Target, chicken prolyl 3-hydroxylase 1 (P3H1): SHLVCRTAIDEKQEGRSDNSHEVHVDNCILNAEALVCVKEPPAYTFRDYSAILYLNGDFEGGAFYFTELDAKTQTAEVQPQCGRAVGFSSGSENPHGVKAVTKGQRCAIALWFTL

Starting antibody Fv (heavy chain HC and light chain LC, each numbered sequentially; residues without a chain label are the target's): VH: QVQLQQSGPRLVRPSQTLSLTCAISGDSVSSNSATWSWIRQSPSRGLEWLGRTYYRYKWYNDYAVSVKSRITVNPDTSRNQFTLQLNSVTPEDTALYYCARDYPEYWAFDIWGQGTLVTVSS VL: QSALTQPASVSGSPGQSITISCTGTSSDVGGYNYVSWYQQHPDKAPKVLLYEVSNEPSGVSSRFSGSKSGNTASLTISGLQAEDQADYHCSSYTSSKTYVFGGGTKLTVL

The predicted pose of the binder on its target:
Amino acid sequence: SHLVCRTAIDEKQEGRSDNSHEVHVDNCILNAEALVCVKEPPAYTFRDYSAILYLNGDFEGGAFYFTELDAKTQTAEVQPQCGRAVGFSSGSENPHGVKAVTKGQRCAIALWFTL
Amino acid sequence: QVQLQQSGPRLVRPSQTLSLTCAISGDSVSSNSATWSWIRQSPSRGLEWLGRTYYRYKWYNDYAVSVKSRITVNPDTSRNQFTLQLNSVTPEDTALYYCARDYPEYWAFDIWGQGTLVTVSS
Amino acid sequence: QSALTQPASVSGSPGQSITISCTGTSSDVGGYNYVSWYQQHPDKAPKVLLYEVSNEPSGVSSRFSGSKSGNTASLTISGLQAEDQADYHCSSYTSSKTYVFGGGTKLTVL
Repeated sequence: SHLVCRTAIDEKQEGRSDNSHEVHVDNCILNAEALVCVKEPPAYTFRDYSAILYLNGDFEGGAFYFTELDAKTQTAEVQPQCGRAVGFSSGSENPHGVKAVTKGQRCAIALWFTL
Repeated sequence: QVQLQQSGPRLVRPSQTLSLTCAISGDSVSSNSATWSWIRQSPSRGLEWLGRTYYRYKWYNDYAVSVKSRITVNPDTSRNQFTLQLNSVTPEDTALYYCARDYPEYWAFDIWGQGTLVTVSS
Repeated sequence: QSALTQPASVSGSPGQSITISCTGTSSDVGGYNYVSWYQQHPDKAPKVLLYEVSNEPSGVSSRFSGSKSGNTASLTISGLQAEDQADYHCSSYTSSKTYVFGGGTKLTVL
């Protein structure tokens, strides 16, 4: 598990569209131009299930979102909320990222499971 | 708390083998979550990744194309360290050599050794 | 054999923002979100500033921010301070399961 925090900074971060975490897949190496995710070491190929747990909700932006393999076409978004958990399979079916945190600080715990 | 401590000779003659050691404290060379790299730096080429070793149920190596025919990176689990061997060195191999941990969660080098300046000359 | 292209030097005055570019190819910066940035002061080992294009490790100032468009990644340093004077390097994972680095950028704080 990892504690992950992202803090928005003052006016220079306001209006930015850049993500806090770029789109990736937890158990393979995503190449979004080639539309493939290669499940091989040193990637953590043994991860079968992923979860994040939001530790707070007093921030703006920072939404967790899923995409197609192109890392661009959004398929779902999860609103941050203190105590909310998001669980998903770790494979290529679930590329995901975190949108920009525009105010405050987003903190979450990431968890991975091997079945 | 993870630290990397380098050792090895600072002068190597052309055509000989450059050998360096990186001792790990606070982590294990056989960690299933880390990879262990060698990176060098010279004024003419800047930073240059050379290769790595890592354990994922078995040992793996990946090497930069430019040195693949001459390089070996080996773990030593009993001493919790890893080594660089670069064969048939020339003066172009003169550089500041670093060992580094690549933590694939980051896909970046989050812990670096102190650096060892190796000079290859007659 | 693709080195990432960075400007050799940039300069700025305290309080200003500066941006350092890092241009690669579709086999590295363009294809992967595994771009990282390192700060290196004289006689010191590099220190990671950003990973995964824009993610800040614990203990790194939020004045450092990153972005990527196409084959070019960018590091922006806002609120420039004297201690930011250093060399800056970018790196990317590649389709050959290797890493490549840029040539480095010397930042001078005027």

All structures and outcomes here come from computational prediction, and none is measured in an assay.

## Step 1

With HC T35A, HC Y57S and LC N55Y, predicted affinity increases, and this variant becomes the parent sequence. In CDR-L2, LC Tyr55 replaces a hydrogen bond to His21 with ring packing against Val4 and His21, while neighboring LC Glu56 gains a salt bridge to Arg6. The smaller HC Ala35 (CDR-H1) and HC Ser57 (CDR-H2) give up contact with Pro42 and a faint touch on Phe46, respectively. No single mutation can be credited.

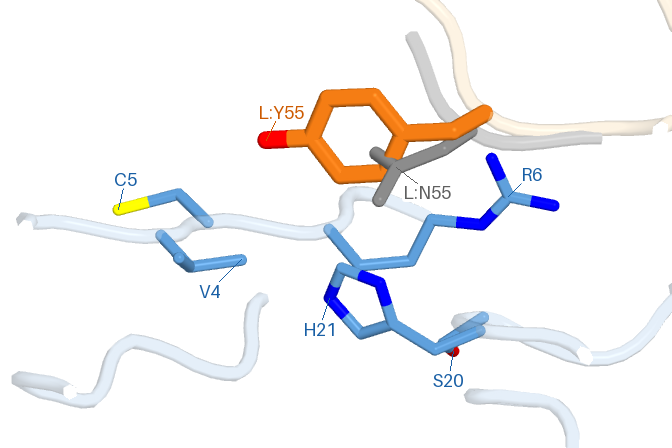
LC N55Y, with the old side chain gray, the new one orange, and target residues including Val4 and His21 blue. Throughout, dashed lines are the polar contacts of just the one model drawn; the text goes by what most predictions agree on, which may be fewer bonds.

## Step 2

HC Y103W leaves predicted affinity about the same and is not kept. Either ring at this CDR-H3 position only grazes Tyr44, so the larger indole apparently finds little extra surface to cover.

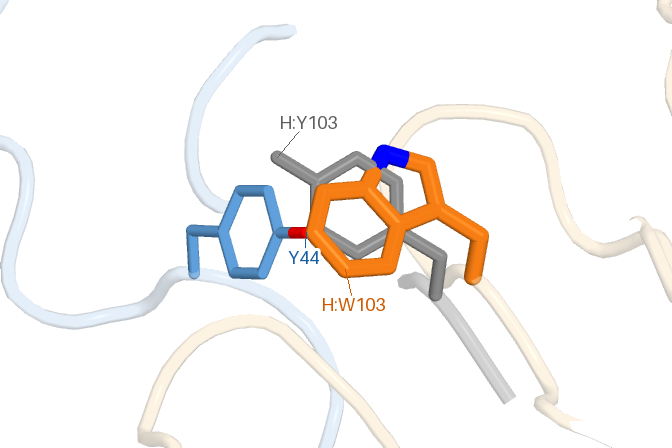
HC Y103W beside Tyr44.

## Step 3

HC S33R, HC D102E and LC N33K are predicted to impair binding and are discarded. In CDR-L1, LC Lys33 forms a salt bridge with Glu22 but loses the asparagine's hydrogen bond to the Val23 backbone, possibly a poor trade. HC Arg33 (CDR-H1) bonds to His2 and keeps its backbone hydrogen bond to Tyr44, but stops packing against that residue. HC Glu102 (CDR-H3) merely brushes Pro42.

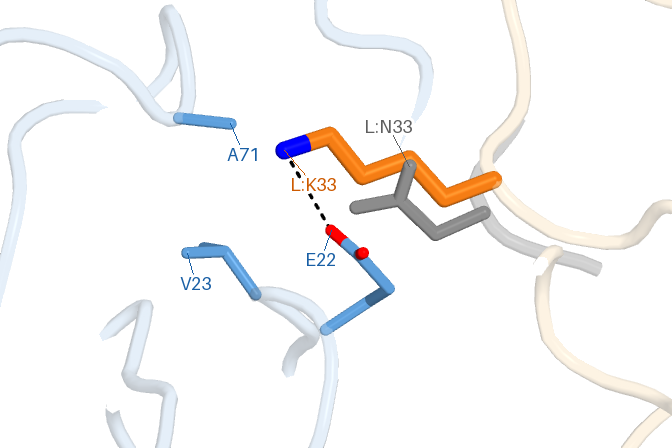
LC N33K with Glu22 and Val23.

## Step 4

Predicted binding holds steady with HC N32H, HC S33R and HC D102E, so the parent sequence stays. In CDR-H1, HC His32 turns a marginal contact with Phe46 into packing, while HC Arg33 lies near the like-charged Arg47; these effects may cancel. The result points to LC N33K as the likelier liability in step 3, without isolating it.

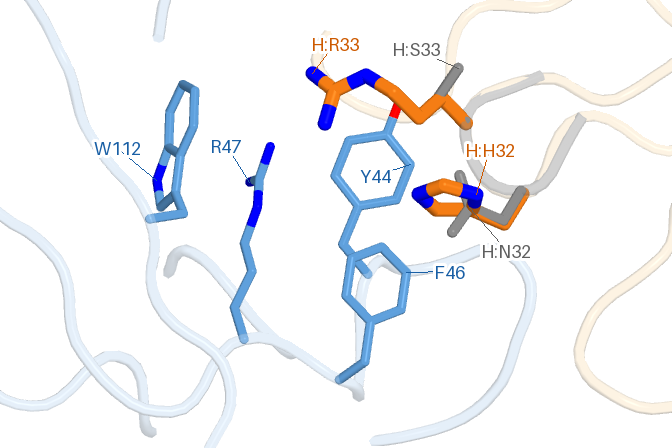
HC S33R and HC N32H near Tyr44, Phe46 and Arg47.

## Step 5

LC Y55N, LC S96Y and LC K97R bring no appreciable predicted change and are dropped. LC Asn55 exchanges ring packing for hydrogen bonds to His21 and the Ser20 backbone, suggesting that tyrosine is dispensable here. In CDR-L3, LC Arg97 preserves the lysine's salt bridge to Glu40 and bonds to the Pro41 backbone, while LC position 96 remains unengaged.

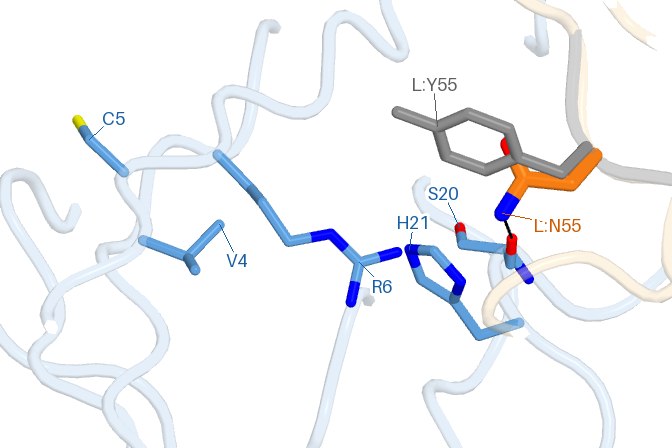
LC Y55N with Val4, Ser20 and His21.

## Step 6

HC S33R, HC D102E and LC Y34R give a predicted loss and are set aside. In CDR-L1, LC Tyr34 lightly borders His24, Cys28, Ile29 and Leu30, whereas arginine skims His24 and Val25. The salt bridge from LC Glu56 to Arg6 also disappears. Because both HC mutations are tolerated in step 4, a positive charge beside this largely nonpolar patch is a plausible cause.

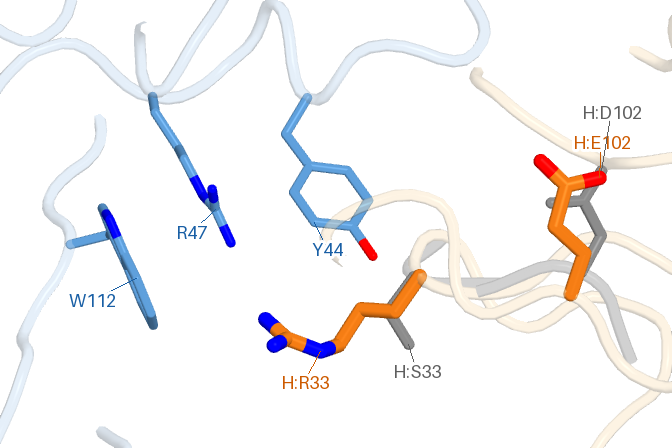
HC S33R and HC D102E with Tyr44, Arg47 and Trp112.

## Step 7

HC S33D and HC A34Y are predicted to boost binding, and both enter the parent sequence. HC Asp33 retains the backbone hydrogen bond to Tyr44 but loses the serine's packing there. Neither alanine nor tyrosine at HC position 34 engages the target steadily. The contacts do not explain the result for this CDR-H1 pair.

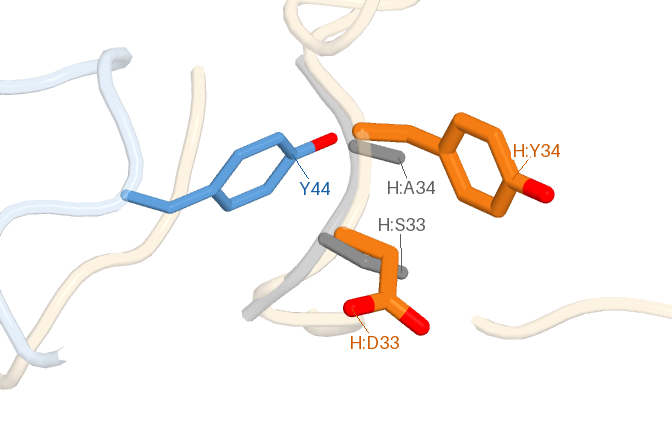
HC S33D and HC A34Y beside Tyr44.

## Step 8

With HC P104L, LC V53N and LC E56Y, predicted affinity decreases, and the parent sequence stands. In CDR-L2, LC Asn53 largely loses the valine's contact with Glu22, and LC Tyr56 trades a salt bridge, now with Arg16, for hydrogen bonds and packing with Gln13 and Arg16. HC Leu104 (CDR-H3) covers Pro42 and Tyr44 as proline does, but adjacent HC Glu105 leaves Trp112. Lost charge pairing, lost packing or a looser loop could each contribute.

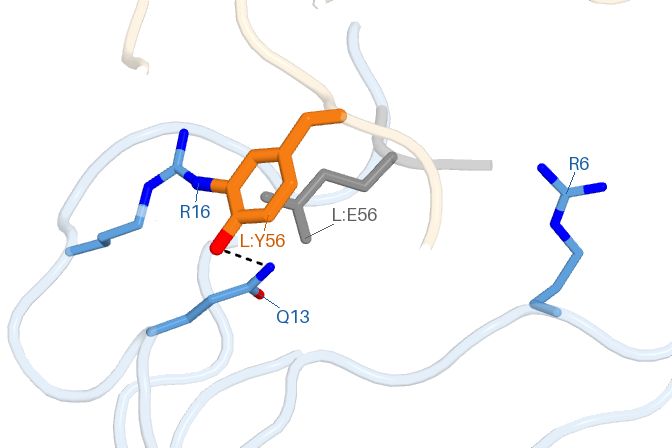
LC E56Y with Arg6, Gln13 and Arg16.

## Step 9

HC D33L and LC Y34D are predicted to be roughly neutral and are not adopted. HC Leu33 keeps the Tyr44 hydrogen bond, which uses the antibody's main chain. LC Asp34 loses most of the tyrosine's contact with Ile29, suggesting that the predicted loss in step 6 reflects more than removal of the ring.

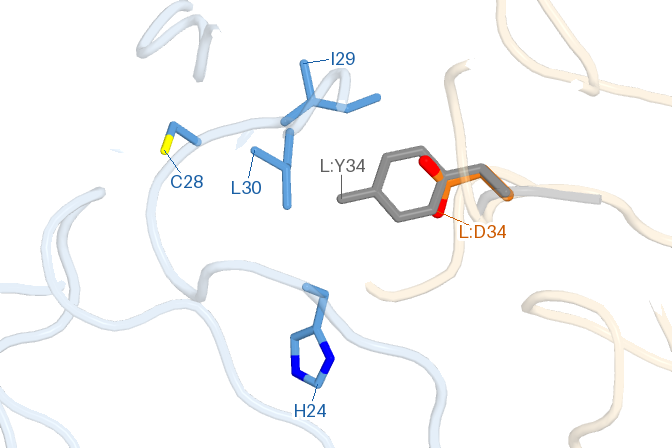
LC Y34D near His24, Ile29 and Leu30.

## Step 10

HC D33Y, HC D102E and HC Y103W yield a slight predicted gain and are carried forward. HC Tyr33 keeps the backbone bond and adds packing against Tyr44 and Phe46, an aromatic patch that should suit its ring. HC Glu102 and HC Trp103 only graze Pro42 and Tyr44, respectively. The tyrosine makes the clearest new contacts, but its contribution is not isolated.

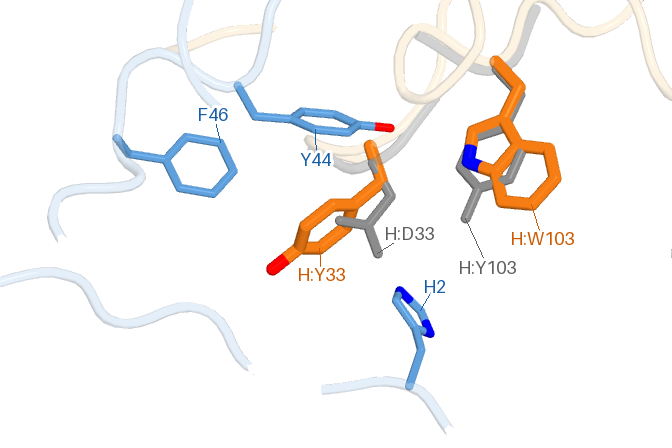
HC D33Y and HC Y103W with His2, Tyr44 and Phe46.

## Step 11

After HC N32E and HC Y33I, predicted affinity is essentially unchanged, and neither is retained. HC Glu32, like asparagine, stays at the margin of Tyr44 and Phe46. HC Ile33 keeps the backbone bond but loses the aromatic packing. Either that packing is worth little, or new hydrogen bonds elsewhere, including those to the Pro41 backbone, compensate.

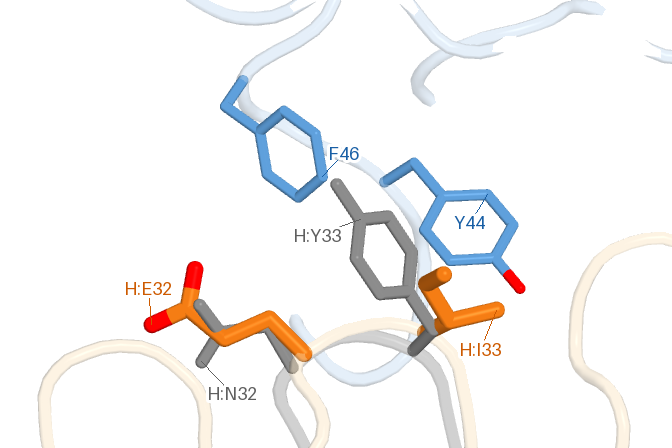
HC Y33I and HC N32E beside Tyr44 and Phe46.

## Step 12

HC Y33S and HC I111Y are predicted to diminish binding slightly, leaving the parent sequence in place. HC Ser33 holds the backbone bond without resting against Tyr44 or Phe46, and HC position 111 (CDR-H3) makes no lasting contact in either form. Isoleucine sheds the same packing in step 11 without a net predicted cost, so an indirect effect of HC Tyr111 is also possible.

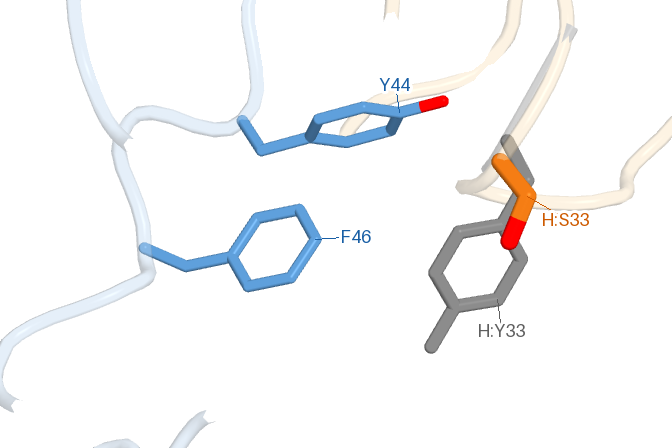
HC Y33S with Tyr44 and Phe46.

## Step 13

HC D27G, HC T53I and LC V29I have little predicted effect and are not kept. These positions, in CDR-H1, CDR-H2 and CDR-L1 respectively, lack persistent target contacts before and after mutation, which may explain their tolerance.

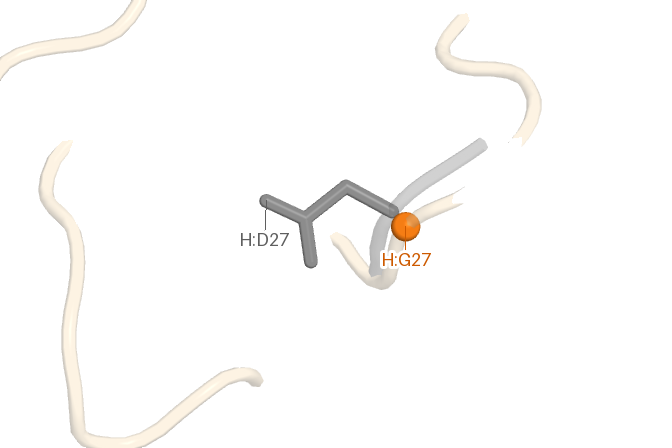
HC D27G, with no target residue close enough to draw.

## Step 14

LC V29I alone leaves predicted binding level with the parent sequence, which is retained. Neither valine nor the slightly larger isoleucine engages the target steadily. As in step 13, HC Tyr106 gains a hydrogen bond to His2 and LC Tyr55 meets Val4, without evident benefit.

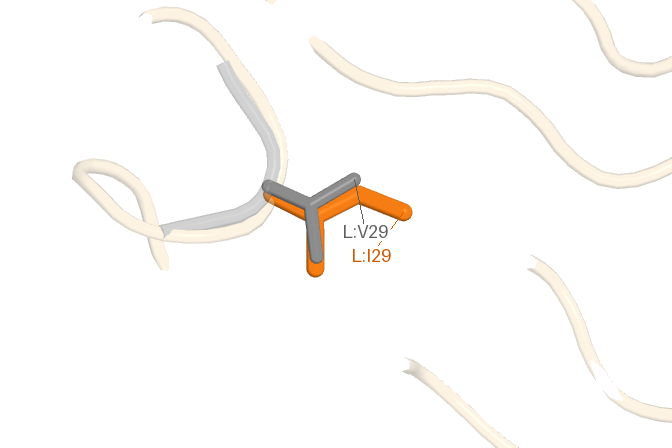
LC V29I, with no target residue near enough to show.

## What the predictions favor

The best design overall is that of step 10: VH: QVQLQQSGPRLVRPSQTLSLTCAISGDSVSSNYYAWSWIRQSPSRGLEWLGRTYYRSKWYNDYAVSVKSRITVNPDTSRNQFTLQLNSVTPEDTALYYCAREWPEYWAFDIWGQGTLVTVSS VL: QSALTQPASVSGSPGQSITISCTGTSSDVGGYNYVSWYQQHPDKAPKVLLYEVSYEPSGVSSRFSGSKSGNTASLTISGLQAEDQADYHCSSYTSSKTYVFGGGTKLTVL

It carries HC S33Y, A34Y, T35A, Y57S, D102E and Y103W, together with LC N55Y. The predicted gain over the start is large, and the interface is modelled with confidence.

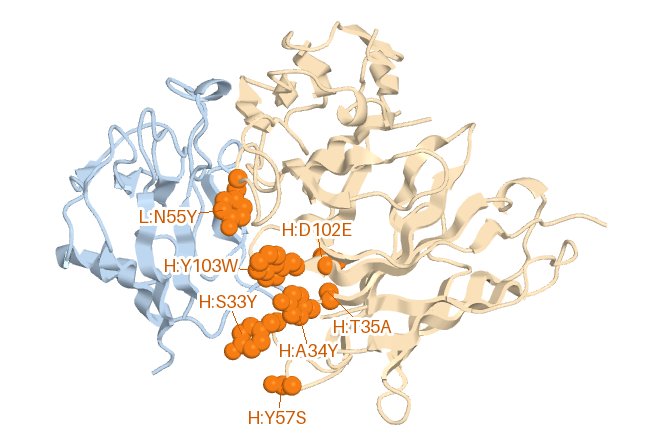
The final complex, with the target pale blue, the antibody pale orange and side chains that differ from the start as orange spheres.

The favored designs surround the target's Pro41–Phe46 loop largely with rings. HC Tyr54, HC Tyr60, HC Pro104 and HC Trp107 cover its prolines, alongside HC Arg52 and HC Arg56. HC Trp107, LC Tyr32 and LC Tyr93 enclose Ile29. Most of these positions are never mutated, so their importance is inferred from contacts. At HC position 33, every residue tried keeps the backbone bond to Tyr44, and tyrosine offers at most a small predicted advantage.

Elsewhere, the predictions favor complementary charges: HC Glu105 with Arg47, LC Glu56 with Arg16, and lysine or arginine at LC position 97 with Glu40. They also favor keeping LC Asn33 against the Val23 backbone. They disfavor variants with a positive charge at LC position 33 or 34, and the joint replacement of HC Pro104, LC Val53 and LC Glu56, although each of these cautions rests on mutations made in combination.